Mutating an antibody Fv against a Ruminococcus SpoVG family protein

This site on a SpoVG family protein from Ruminococcus posed a problem of mixed chemistry. Its strands carried lysine and arginine among aliphatic side chains, while its helical part was rich in glutamate. A binder had to cover nonpolar surface without burying either kind of charge unpaired. All the structures here were predicted, and the effects on binding were computed from them rather than measured.

Target: MAQNTNYKGTKNNNQKKKLPYIKVRIDKLVDIDNCNTKAFASVTVGGAVAIHGIRVMNSRKGLFVAMPASNYVDENGETKFSEIAHPISKESRDMLNSKVMEVYHQALDEQQSEKETEDMSEDESESFTQSM

Starting Fv: VH: EVQLVQSGAEVKKPGSSVKVSCKASGGSISNYGISWVRQAPGQGLEWMGVILPIKGKTNYAQKFQGRVTITADESTSTAYMELSSLRSEDTAVYYCARDRDRFEIGTPIGYWGQGTLVTVSS VL: NFMLTQPHSVSESPGKTVTISCTRSSGGIHLFEVQWYQQRPGSAPTTVIYDDRTRPSGVPDRFSGSIDSSSNSASLTISGLKTEDEADYYCQSTQVVRKSLVFGGGTKLTVL

Modelled complex:
């Protein structure tokens, strides 16, 4: 089981495949109670392709990353969803998901810091209204 | 290739307003973020705000919130920045800058206007 | 909010290599796109690096950008330094939620 010297393709030429770098941007944080969408995100792949409409979603199993999808009606009349853009390997999907989640949590930290700064600024502004 | 051509230099008195224009030639502004960046004499670059005309979305730096208004006229491919209640410290060169990427703000700047000197003096 | 800190000035001889640092005060530098702008005296800025390390068309390959997560900083490196490289250099980044652009204070590069 551990020996896979004859694994087709997995050991072949077998420098590690270099995945394209990605950069993630949070387009919007969704601050609505009872909404499963927590954020909208975009990624740039290899400095060449932008993918919009990525979402950070809440589920009973926790947060996950939803790729942009379209719907269509199948031969049974049922609405189905198909990802318009998506990673094509487990390795690339795990990498993209991990990066989006890292950036999502940083965005939450930024939002918390801005709320604390805004609260302080409002207090200071009220206290200074007479001085100027 | 896109070029951003700004209106000419202005001399203003304190307390007045200035409106600087930024016309894109060779391209559209509708689907790109257009930022305004100023530079006081001998000082660094200071971001003022951005508009994404097709979405009508604006963001302003907190320092200028309440004094700056950024607008766009898509039919003429022209963005505008108006700064009110001018003070002597608003003396600066004002640049417009178009983002590189479509349909969002805050992407890398791709093109810079030539700058507009606004001098605020009595 | 965050700040980007650059050295006020750097100098180096023609043909040598200079590195200009840009340190981010909060948030991981690696999470944010970093741009570098060159501004020659009397001119508008021009972009020499975007997305951390990408050169726009027409920018010589002696300009390079890098990120160092351990020091939470970005760097612009100019090798084979030429007298025409004498300029002010600004780094720029943003928050992951795109509310604003933040410029570094600028670095005056003198080529002696």
């Amino acid at each position: 089981m551990a020996q896979n010297t004859n694994y087709k393709g997995t050991k072949n030429n077998n420098q590690k495949k270099k995945l394209p770098y990605i950069k993630v941007r949070i387009d919007k944080l969704v601050d609505i109670d009872n909404c499963n969408t927590k954020a909208f995100a975009s990624v740039t792949v290899g400095g060449a392709v932008a993918i919009h409409g990525i979402r950070v979603m809440n589920s009973r199993k926790g947060l996950f990353v939803a790729m942009p999808a379209s719907n269509y009606v199948d031969e049974n009349g049922e609405t189905k969803f198909s990802e318009i853009a998506h990673p094509i390997s487990k390795e690339s999907r795990d990498m993209l998901n991990s990066k989006v989640m890292e950036v999502y949590h940083q965005a939450l930290d930024e939002q918390q810091s801005e709320k604390e700064t805004e609260d302080m600024s409002e207090d200071e502004s009220e206290s200074f209204t007479q001085s100027m | 290739e896109v070029q951003l051509v700004q209106s000419g230099a202005e001399v203003k008195k304190p307390g007045s307003s200035v409106k600087v224009s930024c016309k894109a030639s060779g391209g559209s502004i509708s689907n790109y973020g257009i930022s305004w960046v100023r530079q006081a004499p001998g000082q660094g670059l200071e971001w003022m705000g951005v508009i994404l005309p097709i979405k009508g979305k604006t963001n302003y730096a907190q320092k200028f919130q309440g004094r700056v208004t950024i607008t766009a006229d898509e039919s003429t491919s022209t963005a505008y920045m108006e700064l009110s209640s001018l003070r002597s410290e608003d003396t600066a060169v004002y640049y417009c800058a178009r983002d590189r990427d479509r349909f969002e703000i805050g992407t890398p700047i791709g093109y810079w206007g030539q700058g507009t000197l606004v001098t605020v003096s009595s | 909010n965050f700040m980007l800190t650059q050295p006020h000035s750097v100098s180096e001889s023609p043909g040598k290599t200079v590195t200009i640092s840009c340190t981010r005060s909060s948030g991981g530098i690696h999470l944010f796109e970093v741009q570098w702008y060159q501004q020659r005296p009397g001119s508008a800025p021009t972009t020499v690096i975007y997305d951390d390390r990408t050169r726009p068309s027409g920018v010589p390959d002696r300009f390079s950008g890098s990120i160092d997560s351990s020091s939470n900083s970005a760097s612009l490196t100019i090798s084979g330094l030429k007298t025409e490289d004498e300029a002010d250099y600004y780094c720029q980044s943003t928050q992951v939620v795109r509310k604003s652009l933040v410029f570094g204070g600028g670095t005056k590069l003198t080529v002696l």

HC and LC mark the antibody's heavy and light chains, numbered sequentially along each chain. The parent sequence means the best design at the time, on which the next mutant was built.

With LC D52Q+V96R+R98W, predicted affinity fell. The mutations removed an acid from CDR-L2 and put arginine and tryptophan into CDR-L3. Neither the starting Fv nor the mutant could be placed reliably on the target, so contacts could not explain the difference.

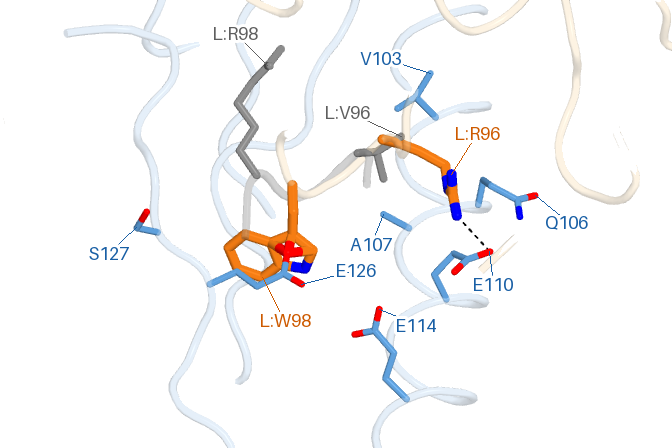
LC V96R+R98W near target V103, Q106, A107, E110 and E114, with old side chains gray, new ones orange and target residues blue. In every panel, a dashed line is a polar contact in that particular model; some don't hold up in repeat predictions, and the text doesn't count them.

LC G27T+G28L+E33D sent computed binding down. Two CDR-L1 glycines gained side chains and an acid was shortened, but the binding geometry remained uncertain.

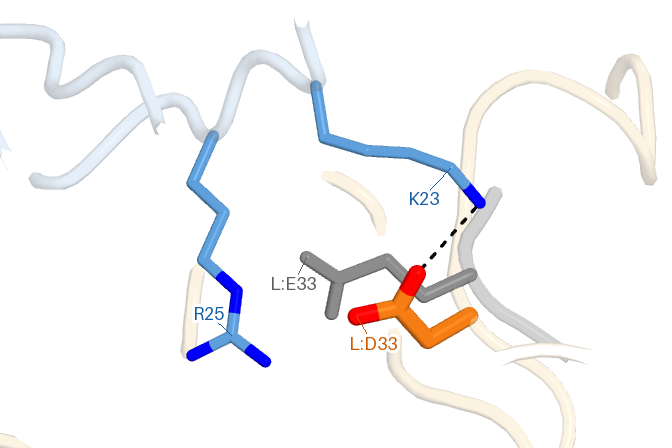
LC E33D beside target K23 and R25.

The modelled interaction got weaker with LC L31F+V97L+R98Y. This added aromatic and aliphatic surface to two loops without producing a well-defined complex.

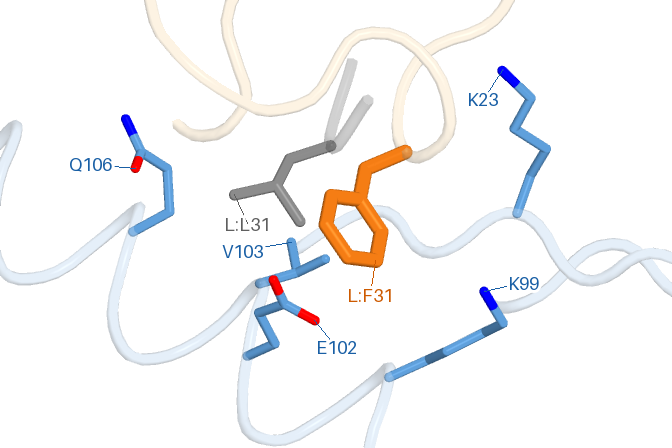
LC L31F with target K23, K99, E102, V103 and Q106.

LC G27I+D52F was predicted to be damaging. Both mutations added hydrophobic bulk, but there were still no trustworthy contacts to interpret.

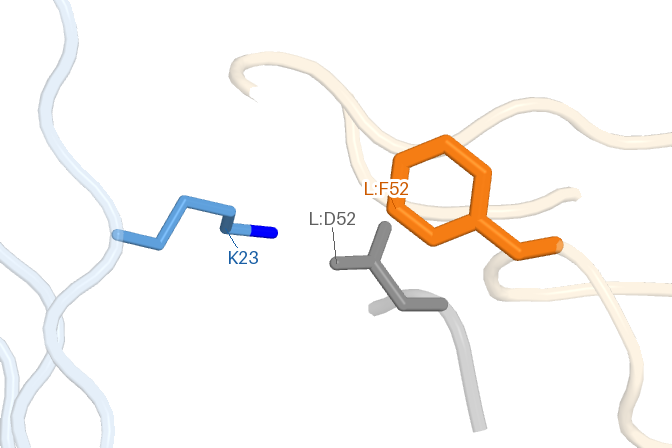
LC D52F near target K23.

LC L31E alone lowered predicted affinity. It put a carboxylate in place of a nonpolar CDR-L1 side chain, and the placement stayed unresolved. The starting Fv remained the parent sequence.

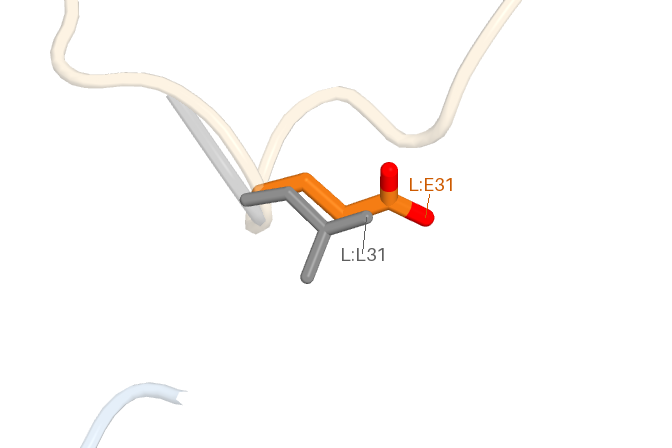
LC L31E, with the old binder laid onto the new pose and no target residue close enough to draw.

With HC R100L + LC D52N+V97Y, the modelled interface improved, and this became the parent sequence. The Fv now had a defined position. LC Y97 in CDR-L3 lay against target I26, K28, L29 and A107 and made a backbone hydrogen bond to target E110. LC N52 only grazed target Y21, and HC L100 had no consistent partner. A ring spanning strand and helix seemed the likeliest contributor, although the three mutations were not separated.

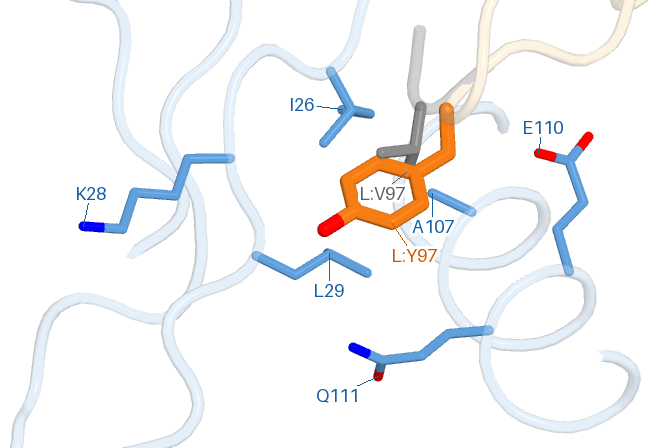
LC V97Y among target I26, K28, L29, A107 and E110.

Computed binding went down sharply for HC D101Q + LC E33I+D51E. In the parent sequence, HC D101 and LC D51 both formed salt bridges with target K23, while LC E33 rested against that lysine and hydrogen-bonded to target Y21. The mutant had no dependable placement. Removing two acids around one lysine and lengthening the third probably disrupted a polar anchor.

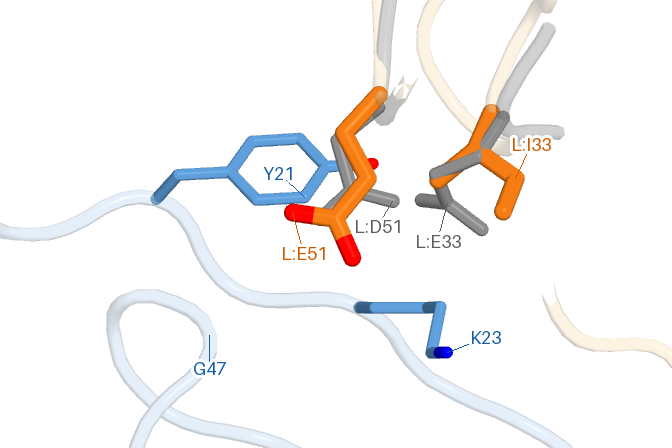
LC E33I+D51E with target Y21, K23 and G47.

LC D51F+R98L weakened the modelled interaction. The salt bridges from LC D51 to target K23 and from LC R98 to target E114 were no longer possible, and the complex became uncertain. Either loss could have been responsible.

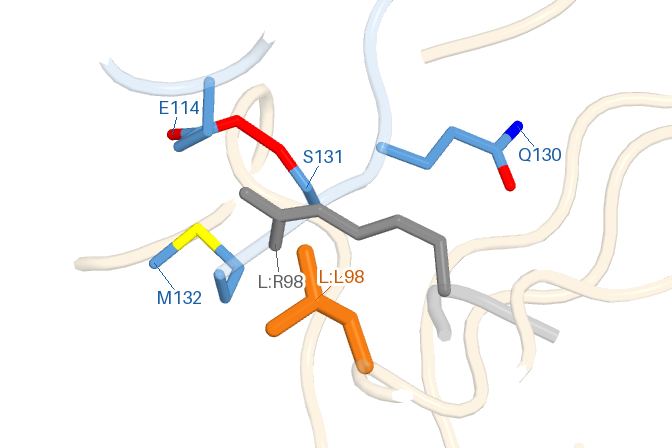
LC R98L near target E114, Q130, S131 and M132.

LC L31N+E33D+D51K was predicted to be severely damaging. LC L31 had lain along target E102 and Q106, LC E33 had reached target Y21, and LC D51 had paired with target K23. No reliable arrangement survived. Placing lysine opposite lysine was an obvious suspect, but the shorter acid and the lost leucine may also have mattered.

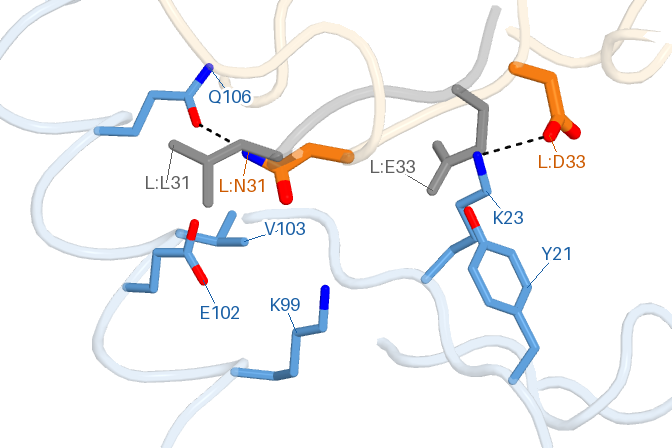
LC L31N+E33D with target Y21, K23, K99, E102 and Q106.

Predicted affinity rose with LC V96I, which was carried forward. Valine had touched target V103, Q106 and A107 on the helix. Isoleucine kept those contacts and the backbone hydrogen bond to target E110, and also reached target I26 on the strand. The extra methylene plausibly filled the space between them better, though the Fv also shifted and LC Y97 left target A107.

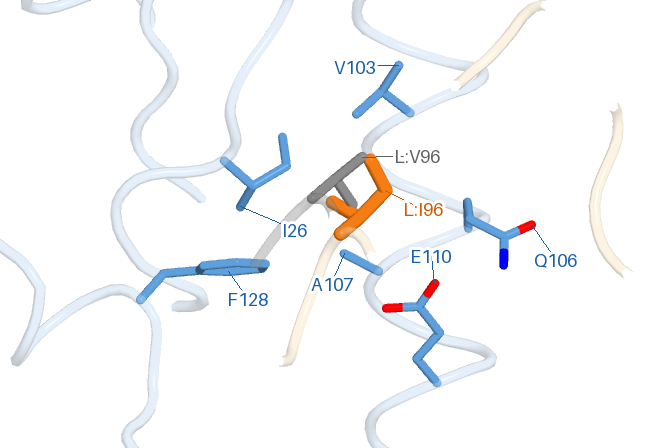
LC V96I among target I26, V103, Q106, A107 and E110.

The modelled interface deteriorated badly with LC Y97V. Tyrosine had covered target L29, E110, Q111 and E114, and with valine the Fv lost its defined position. This particular parent sequence appeared to depend on the ring's reach.

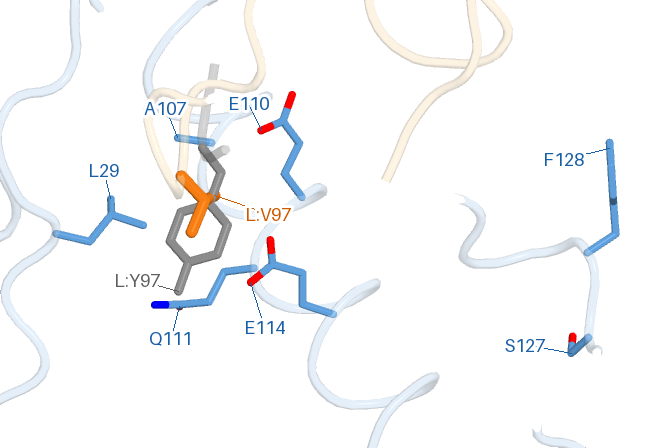
LC Y97V near target L29, E110, Q111 and E114.

LC E33L caused a large fall in predicted affinity. Glutamate had hydrogen-bonded to target Y21 and lain against target K23, whereas the mutant could not be positioned with confidence. Leucine has similar bulk but no polar side-chain group, which suggested that the carboxylate was what mattered.

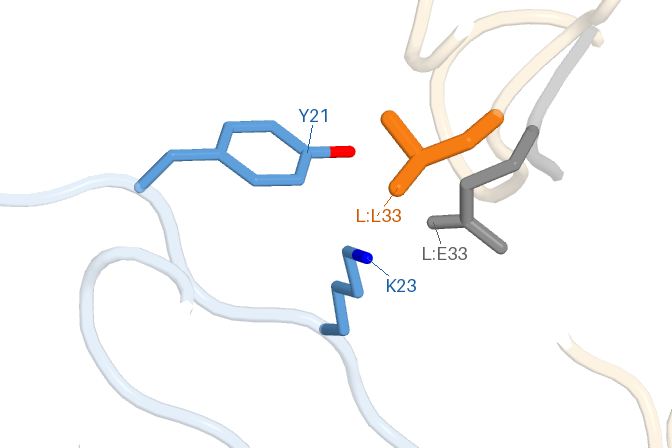
LC E33L beside target Y21 and K23.

HC I105P + LC G28K+H30Y was predicted to be advantageous and became the parent sequence. HC I105 in CDR-H3 had made no lasting contact, but proline sat on target R25, S42, V43 and T44. LC Y30 kept histidine's hydrogen bond to target E102 and added packing against it, while LC K28 merely brushed that residue. The Fv moved, taking HC E104 off target R25. Better packing by either new ring could have explained the gain.

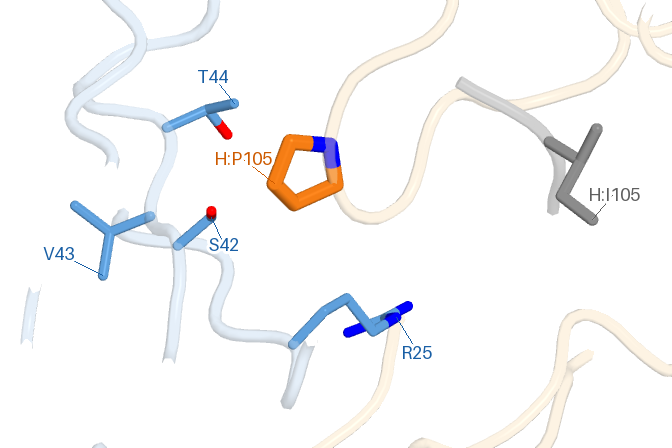
HC I105P with target R25, S42, V43 and T44, the old binder laid onto the new pose.

With LC I96W, computed binding went down. Isoleucine had contacted target V103, Q106 and A107. Tryptophan met target I26, L29, A107 and E110 in a shifted complex, without the backbone hydrogen bond to target E110. LC Q95 and Y97 also lost packing against that glutamate, and LC Y97 left target L29. The indole was probably too large to fit without displacing the loop.

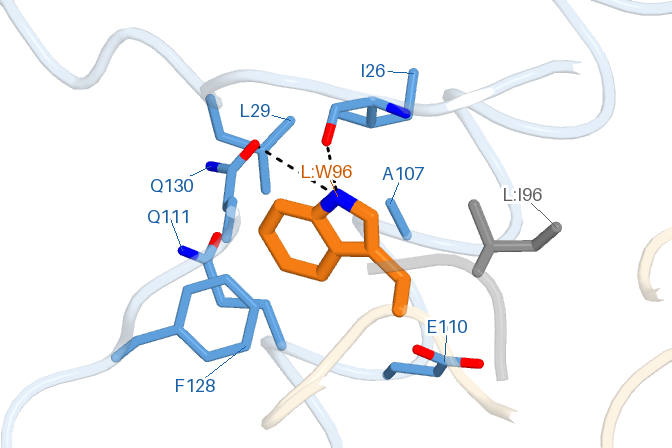
LC I96W among target I26, L29, A107 and E110.

The modelled interaction got stronger with LC F32L+R53N, and both mutations were kept. LC F32 had leaned on target Q106, whereas leucine met target R25; LC position 53 had no regular partner before or after. As the Fv repositioned, salt bridges formed from LC R24 to target E110 and from LC E33 to target K99, along with a backbone hydrogen bond from LC K28 to target Q106. These indirect gains may have outweighed the packing that LC Q95 and Y97 lost at target E110.

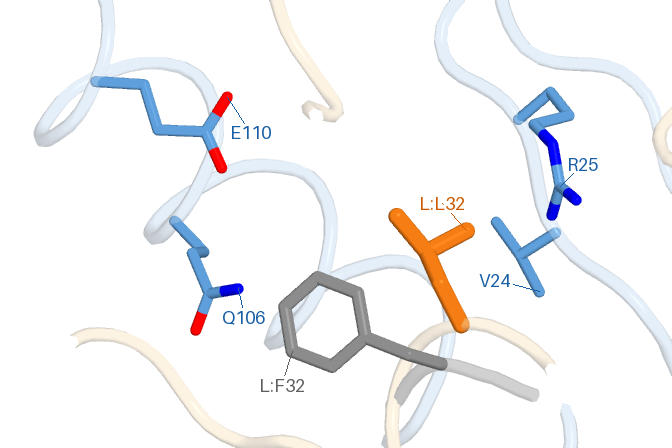
LC F32L with target V24, R25, Q106 and E110.

HC G106L + LC Y97V was predicted to be tolerated, with little change, and was not adopted. HC position 106 retained its backbone hydrogen bond to target K23. LC V97 gave up tyrosine's contacts with target L29, Q111 and E114, but touched target A107 and kept the backbone bond to target E110. LC K99 switched its packing from target D27 to R25. The contrast with LC Y97V alone suggested that the intervening mutations had made tyrosine less necessary, although compensation by HC L106 could not be excluded.

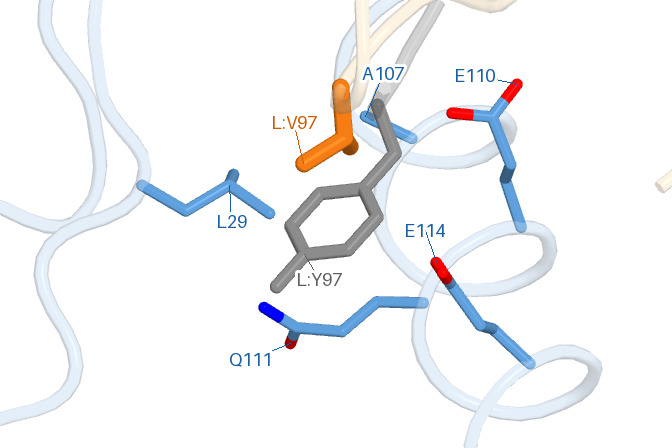
LC Y97V with target L29, A107, E110, Q111 and E114.

HC T58I+G106L left computed binding about level, and the parent sequence stood. HC position 58 had no steady role at the interface with either side chain. HC L106 packed against target R25 but lost glycine's backbone bond to target K23. The accompanying shift also broke hydrogen bonds from LC Y97 to target Q111 and from LC K99 to the backbone of target I26. New packing may have roughly offset those losses.

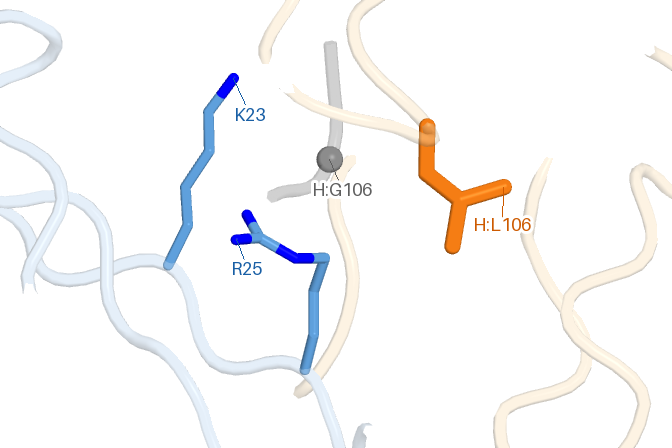
HC G106L beside target K23 and R25.

The best design overall carried HC R100L+I105P and LC G28K+H30Y+F32L+D52N+R53N+V96I+V97Y. Its predicted affinity was far above that of the starting Fv, and its interface was modelled with confidence.

Final Fv: VH: EVQLVQSGAEVKKPGSSVKVSCKASGGSISNYGISWVRQAPGQGLEWMGVILPIKGKTNYAQKFQGRVTITADESTSTAYMELSSLRSEDTAVYYCARDLDRFEPGTPIGYWGQGTLVTVSS VL: NFMLTQPHSVSESPGKTVTISCTRSSGKIYLLEVQWYQQRPGSAPTTVIYDNNTRPSGVPDRFSGSIDSSSNSASLTISGLKTEDEADYYCQSTQIYRKSLVFGGGTKLTVL

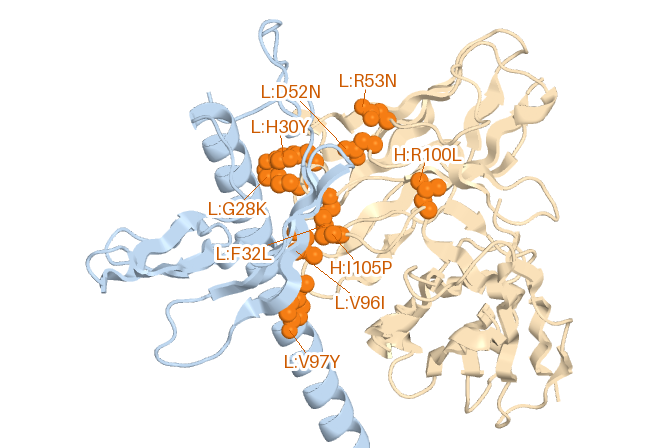
The whole final complex, with the target pale blue, the binder pale orange and side chains that differ from the start as orange spheres.

The predictions favored a binder that spanned strand and helix, mainly through its light chain, and matched the charge of each. On the basic side, LC E33 hydrogen-bonded to target Y21 and paired with target R25 and K99, while LC D51 paired with target K23. On the acidic side, LC R24 and R98 met target E110 and E114. Of these, only the glutamate at LC 33 was supported by a single mutation.

Between the charges, the models favored a medium-sized aliphatic residue at LC 96, with isoleucine ahead of both valine and tryptophan. Tyrosine was the safer choice at LC 97, though its value depended on the rest of the sequence. LC Y30 and L31 covered the helix around target E102, and compact nonpolar residues at LC 32 and HC 105 lay against target R25. Backbone hydrogen bonds tied CDR-L3 to target E110, I26 and D27, and CDR-H3 to target K23. The predictions argued against a hydrophobic residue at LC 33 or an oversized one at LC 96 and, less cleanly, against making LC 31 polar or giving up the charged partners of target K23 and E114.